Student: The target is the anti-sigma factor antagonist from an Aeromonadales bacterium: MGISVNISGDKKTATIKVNGRFDFSLHNEFRKSYKDVDMTSGQYLVDLSGTDYLDSSALGMLLLLKEQADSQSCSVKLTGFTDEIKEILVIASFDKIFTLG

The starting design is a 94-residue minibinder: SMSLKEILIHYLKQLREEMKDVLKDSGSNSDELKEVEELLEEAEDMSPEEIIKKFKKAVEKEEKKEDKSKAEEELLMMMKLLLKLFEKLEEIYN

Predicted starting complex, target first:
């Protein structure tokens, strides 16, 4: 499975780690990682340290997560990405939408 | 750096290739792929706003069709994910 999720003990941080290629093949697993998370005023942390490939489907999937996070008054931080992935994120203007760390 | 139009065309070309990969296993053509290919043929002569509007109409048209195969449902989801990105980019660039 290319997606793992860990919810902190205080239920204020949901860490979603992507392993392998972040492309359309992960869309069901990615959605399942957050769809039932019951969190308010917390943070989603998307850990991209396990991937070196990210396509337009993955960008769309991250935007869907952002929509749920907004409805929960939660923030979304993307982290662990390579310089190549960072360039893709910045071209898509994700530095204006997400916290990049 | 890429203009908004160049970014949209880049992502449509990527979607076209991803769709071809999905269809390679099923051995069939699809209306979804045809819509993307037709948009790409016209895109150089369109504004970014026109590209997004036509792509959105293509998504809406395909979403309304009944009796979609499993492959067609996947292609439609790929289109919907890209549309989410396009609409966000339009918001940012306006």
């Amino acid at each position: 499975m290319g997606i793992s999720v860990n919810i902190s003990g205080d239920k204020k941080t949901a860490t979603i780690k992507v392993n392998g290629r972040f492309d359309f093949s992960l869309h069901n697993e990615f959605r399942k990682s957050y769809k039932d998370v019951d969190m308010t005023s917390g943070q989603y942390l998307v850990d991209l340290s396990g991937t070196d490939y990210l396509d337009s489907s993955a960008l769309g999937m991250l935007l869907l997560l952002k929509e749920q996070a907004d409805s929960q008054s939660c923030s979304v931080k993307l982290t662990g990405f390579t310089d190549e992935i960072k360039e893709i994120l910045v071209i898509a203007s994700f530095d204006k939408i997400f916290t990049l760390g | 750096s890429m203009s908004l139009k160049e970014i949209l065309i880049h992502y449509l070309k990527q979607l076209r290739e991803e769709m071809k990969d999905v269809l390679k296993d099923s051995g069939s053509n699809s209306d979804e792929l045809k819509e993307v290919e037709e948009l790409l043929e016209e895109a150089e002569d369109m504004s970014p706003e026109e590209i997004i509007k036509k792509f959105k109409k293509a998504v809406e048209k395909e979403e309304k069709k009944e009796d979609k195969s499993k492959a067609e449902e996947e292609l439609l989801m790929m289109m919907k994910l890209l549309l989410k990105l396009f609409e966000k980019l339009e918001e940012i660039y306006n």

How does it sit?

Tutor: All structures and binding effects here are computed, and only experiments could confirm them. Binder helix 4 runs along a largely hydrophobic surface, from the target's F24, past G60 and L63, to I97. Binder helix 1 lies beside the target's D55, S56 and L59. Each trial is compared with the reference, the best design so far.

Student: May I ask whether L85R is bad news for binding?

Tutor: Yes, very bad news, as predicted. Binder L85, in helix 4, rests against the target's L59 and L63. With arginine no reliable placement emerges, probably because that greasy patch cannot accommodate a charge.

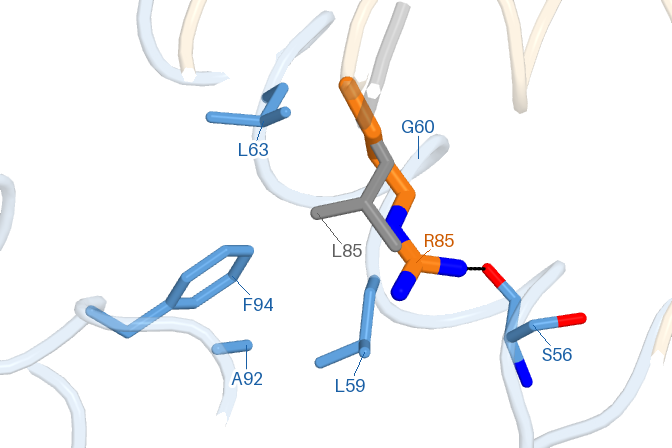
L85R, old side chain gray and new orange, with target residues including L59 and L63 in blue. Here and below, any dashes link polar atoms that lie close in one sampled model; only those that persist from model to model count as bonds in the text.

Student: Compare M78G with the reference: which binds more tightly?

Tutor: The reference, by a wide predicted margin. Binder M78 packs against the target's F24, whereas glycine only grazes F24 and S57. It removes packing and may also loosen helix 4.

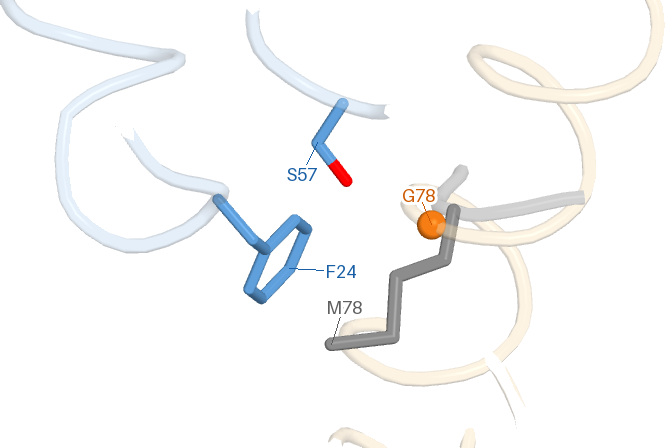
M78G beside target F24 and S57.

Student: What happens to binding when the binder carries E74V?

Tutor: It is predicted to deteriorate. Both side chains meet the target's F24 from helix 4, and binder M77 gains contact with target H27, so the contacts don't explain the decline.

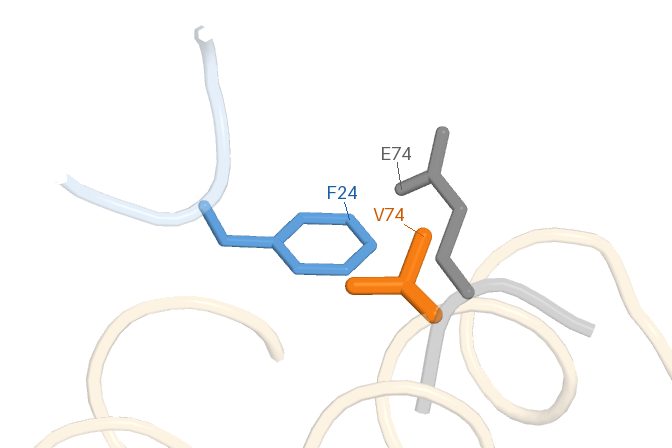
E74V beside target F24.

Student: Does K84W cost us anything?

Tutor: Yes, a great deal of predicted binding. Binder K84, in helix 4, lies along the target's L63 and L64 and forms a salt bridge with E67. Tryptophan keeps only L64. Binder L85 picks up target F94, apparently too little to compensate.

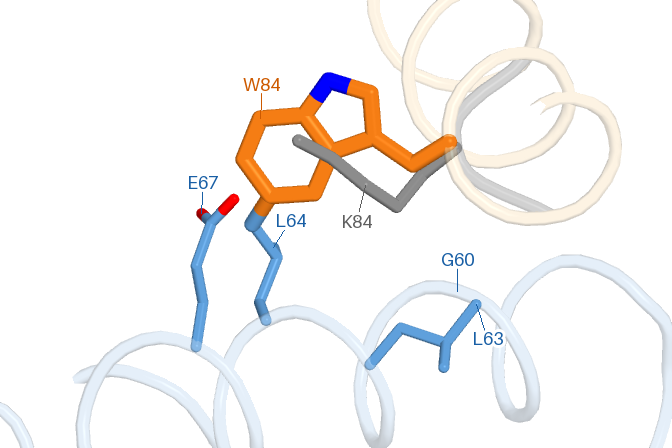
K84W with target L63, L64 and E67.

Student: Which direction does affinity move with K84F?

Tutor: Downward, in the prediction. This smaller ring also keeps only the target's L64, suggesting that an aromatic surface is a poor exchange for the charge pair.

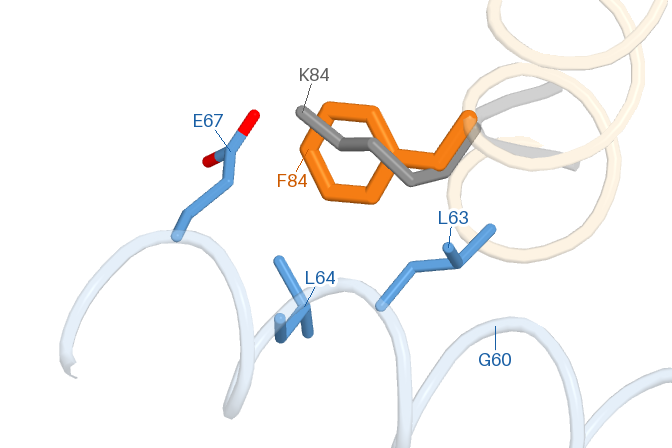
K84F with target L63, L64 and E67.

Student: Is L81R bad news for binding?

Tutor: Yes, the predicted loss is large. From the middle of helix 4, binder L81 nestles among the target's F24, S57, G60, M61 and L64. The variant has no dependable docking; arginine is probably too long and polar for that hollow.

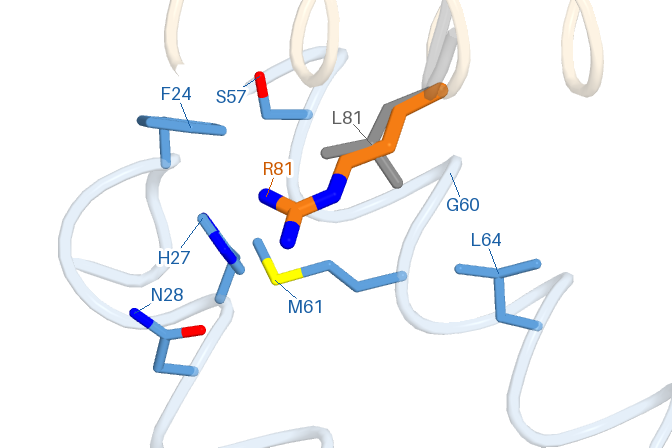
L81R laid onto the earlier design's pose, with target residues including F24, G60 and M61.

Student: Which binds more tightly, L81V or the reference?

Tutor: The reference is predicted to, by far. Again the binder's placement is uncertain. Valine is hydrophobic but shorter and less suited to helices, so reach and shape seem to matter too.

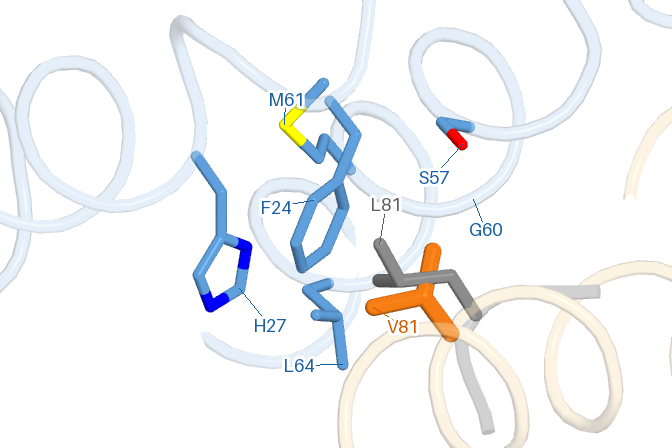
L81V with target F24, G60, M61 and L64.

Student: What happens to binding with K84R?

Tutor: It is expected to stay level, so lysine remains. Arginine gives up the target's L63 but keeps L64 and the E67 salt bridge, which points to the positive charge as the useful feature.

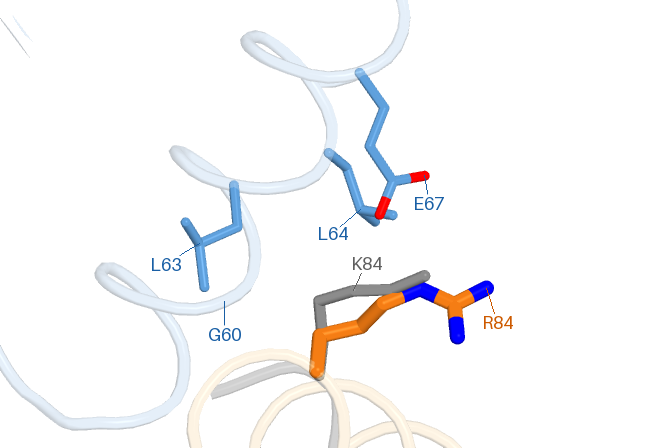
K84R with target L63, L64 and E67.

Student: Does M78Y cost us any binding?

Tutor: Yes, a loss is predicted. Tyrosine retains the target's F24, adds S57 and hydrogen-bonds to S56. Elsewhere the binder gains contacts with target H27 and F94, and its E18 no longer sits near the like-charged target D55. These changes look favorable and leave the loss unexplained.

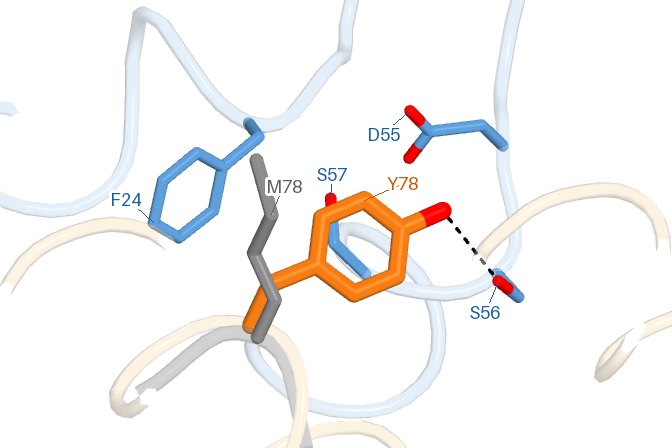
M78Y with target F24, D55, S56 and S57.

Student: Which way does affinity move with I92T?

Tutor: Nowhere much, as computed, so the reference stands. Binder I92, near the end of helix 4, touches the target's S93 and I97. The smaller, more polar threonine keeps only S93, so the other contact seems dispensable here.

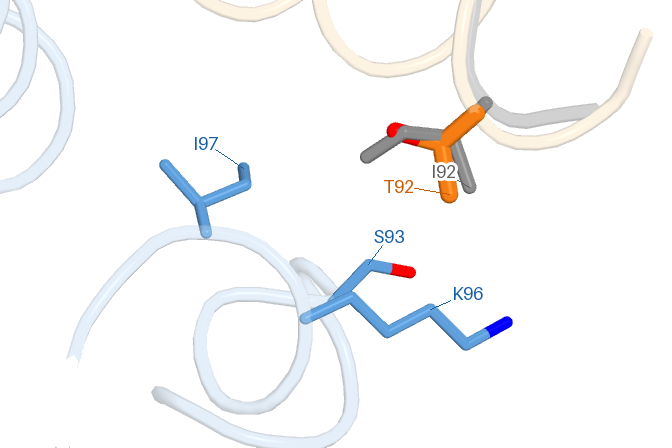
I92T with target S93, K96 and I97.

Student: Would M77Y be bad news?

Tutor: Neither good nor bad, by prediction, and methionine stays. Binder M77, in helix 4, leans on the target's F24. Tyrosine does too and also reaches H27, with no evident benefit.

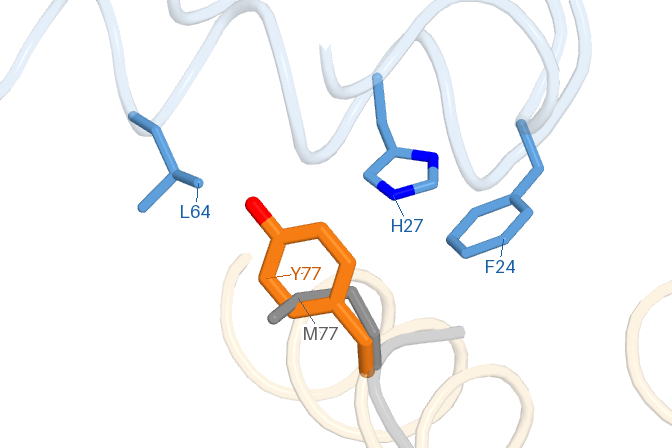
M77Y with target F24, H27 and L64.

Student: Set K84A against the reference: which binds more tightly?

Tutor: The reference, as modelled. Alanine only brushes the target's L63 and L64 and cannot pair with E67, though binder L85 gains target F94. Small and large replacements without the charge both fall behind, which supports a role for the salt bridge.

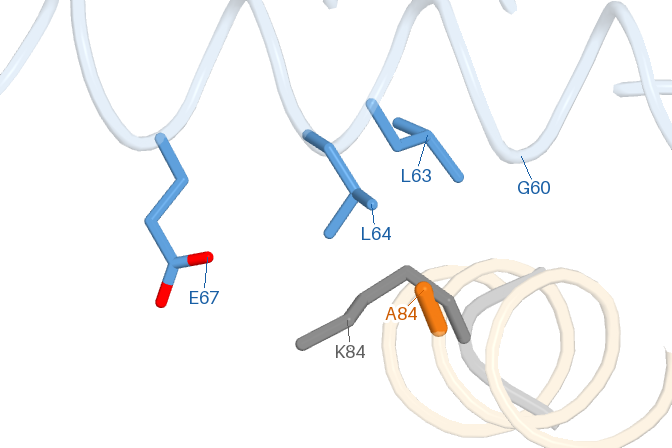
K84A with target L63, L64 and E67.

Student: What happens when the binder carries H10F?

Tutor: Predicted binding improves, and this becomes the reference. Binder H10, in helix 1, has no steady partner, while phenylalanine settles against the target's I91. Binder M2 and Y11 also reach that residue, and Y11 hydrogen-bonds to the backbone of target I88. Meanwhile target S56 loses its packing with binder Y11 and its hydrogen bonds with binder Q14. Covering a hydrophobic side chain plausibly outweighs those losses.

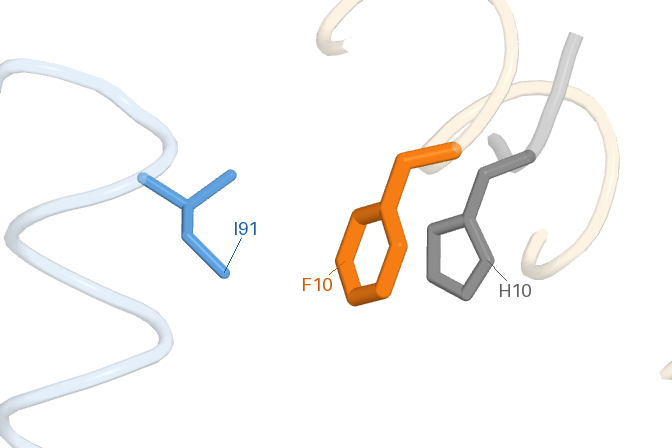
H10F beside target I91.

Student: With F10 carried forward, does E74L cost us anything?

Tutor: Yes, predicted binding drops steeply. Leucine still meets the target's F24. Binder L85 trades target A92 for F94, and binder Q14 regains a hydrogen bond to the target's S56 backbone. None of that clearly accounts for so large a drop.

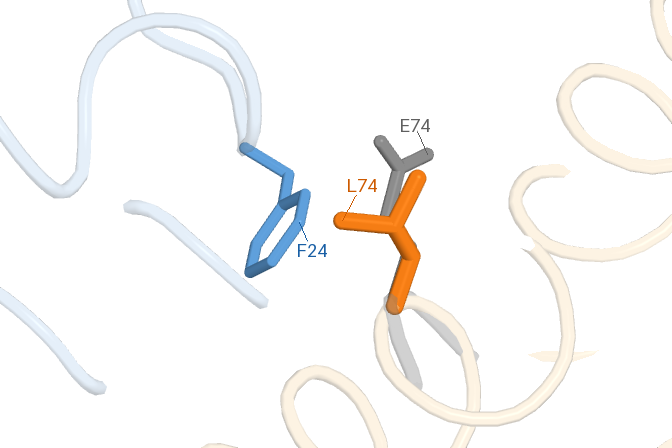
E74L beside target F24.

Student: Where does affinity go with E74Y?

Tutor: Downward, as computed. Tyrosine keeps the target's F24, and binder L81 gains target L64, but binder F10 and L85 lose target I91 and A92 respectively. Three uncharged replacements have now done worse, so glutamate's charge or polarity may matter.

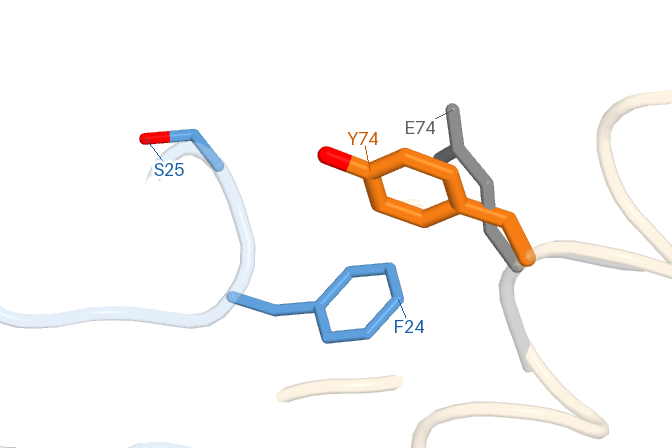
E74Y beside target F24 and S25.

Student: May I ask whether L81S is bad news?

Tutor: Yes, predicted binding is far weaker. Leucine contacts the target's F24, S57, G60 and M61, whereas serine scarcely reaches G60, and binder M78 also loses target F24. A small polar group presumably leaves the hollow unfilled.

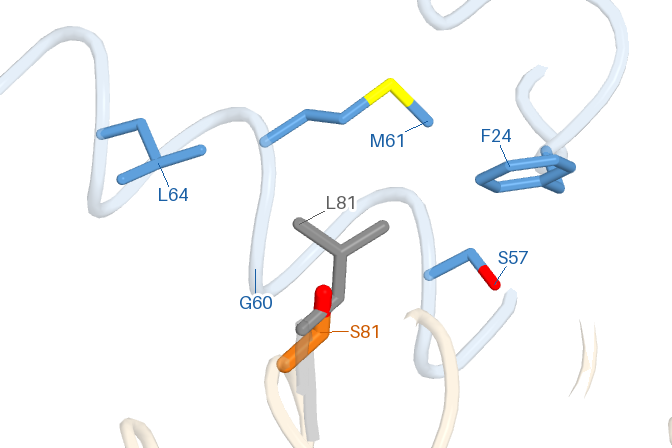
L81S with target F24, S57, G60 and M61.

Student: Compare Y11F with the reference: which binds more tightly?

Tutor: The Y11F variant is predicted to, and it becomes the reference. Binder Y11, in helix 1, packs against the target's L59, I91 and A92 and hydrogen-bonds to the I88 backbone. Phenylalanine keeps that packing and replaces the bond with packing against I88. This nonpolar patch may suit a plain ring better than one whose hydroxyl must shed water.

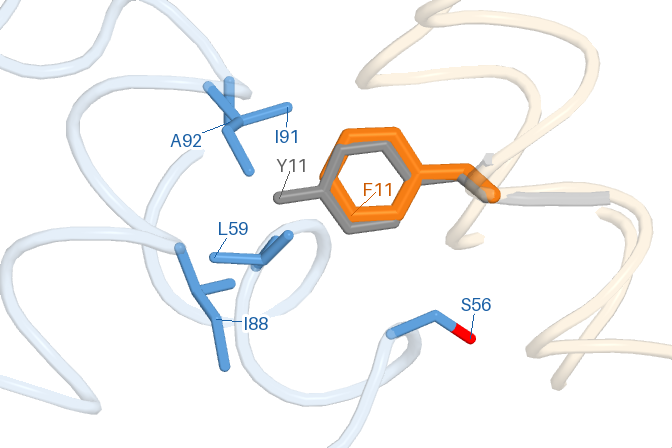
Y11F with target L59, I88, I91 and A92.

Student: What happens to binding if we add Y93W?

Tutor: It is predicted to hold level, so tyrosine stays. At the end of helix 4, either ring only skims the target's S93, probably leaving the larger one little to grip.

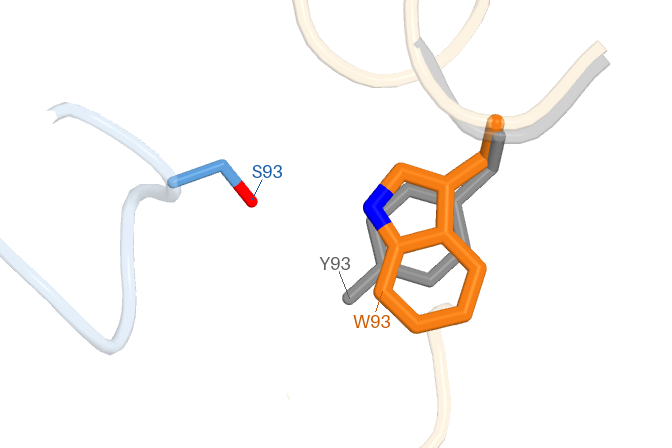
Y93W beside target S93.

Student: Does F11L cost us anything?

Tutor: Yes, modelled binding is weaker. Phenylalanine spans the target's L59, I88, I91 and A92, while leucine makes only glancing contact with L59. Binder L81 gains target L64, but that apparently cannot replace the ring's reach.

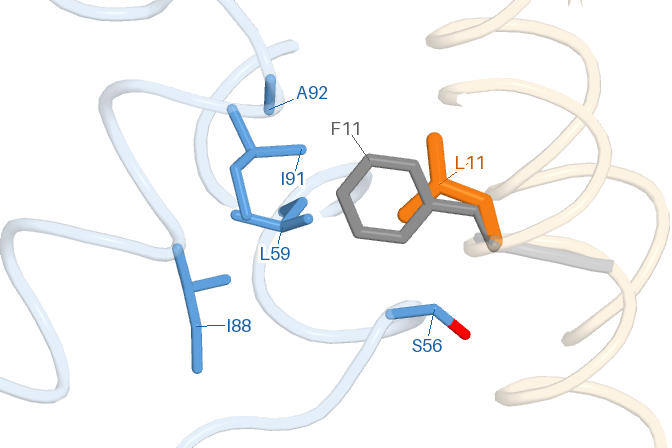
F11L with target L59, I88, I91 and A92.

Student: Which design is best overall?

Tutor: The one with the substitutions H10F/Y11F, predicted to bind far better than the start: SMSLKEILIFFLKQLREEMKDVLKDSGSNSDELKEVEELLEEAEDMSPEEIIKKFKKAVEKEEKKEDKSKAEEELLMMMKLLLKLFEKLEEIYN

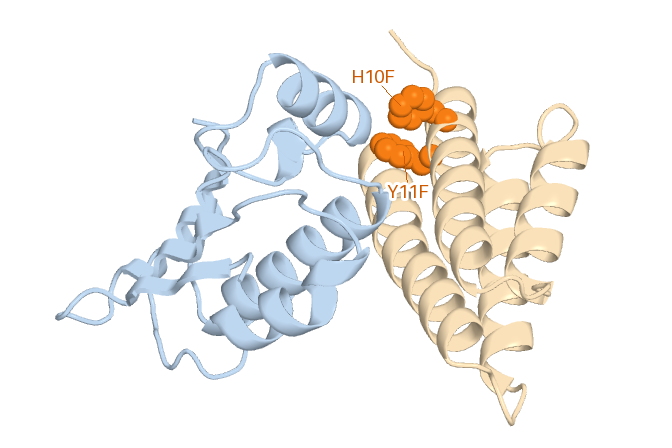
The whole final complex, target pale blue and binder pale orange, with the H10F/Y11F side chains as orange spheres.

Student: What does this target want from a binder?

Tutor: On binder helix 1, the predictions favor phenylalanine at 10 and 11, covering the hydrophobic patch around the target's I91. On helix 4, they favor leucine at 81 in the hollow by target G60, leucine at 85 against target L59 and L63, and lysine or arginine at 84 to pair with target E67. Beside the target's F24, they favor keeping binder E74 and M78. Binder positions 77, 92 and 93 each tolerate the one substitution tried.

They argue against arginine at binder 81 or 85, smaller side chains at 11, 78 or 81, tyrosine at 78, and hydrophobic replacements for the charges at 74 and 84. Extra contacts alone are no assurance of better predicted binding.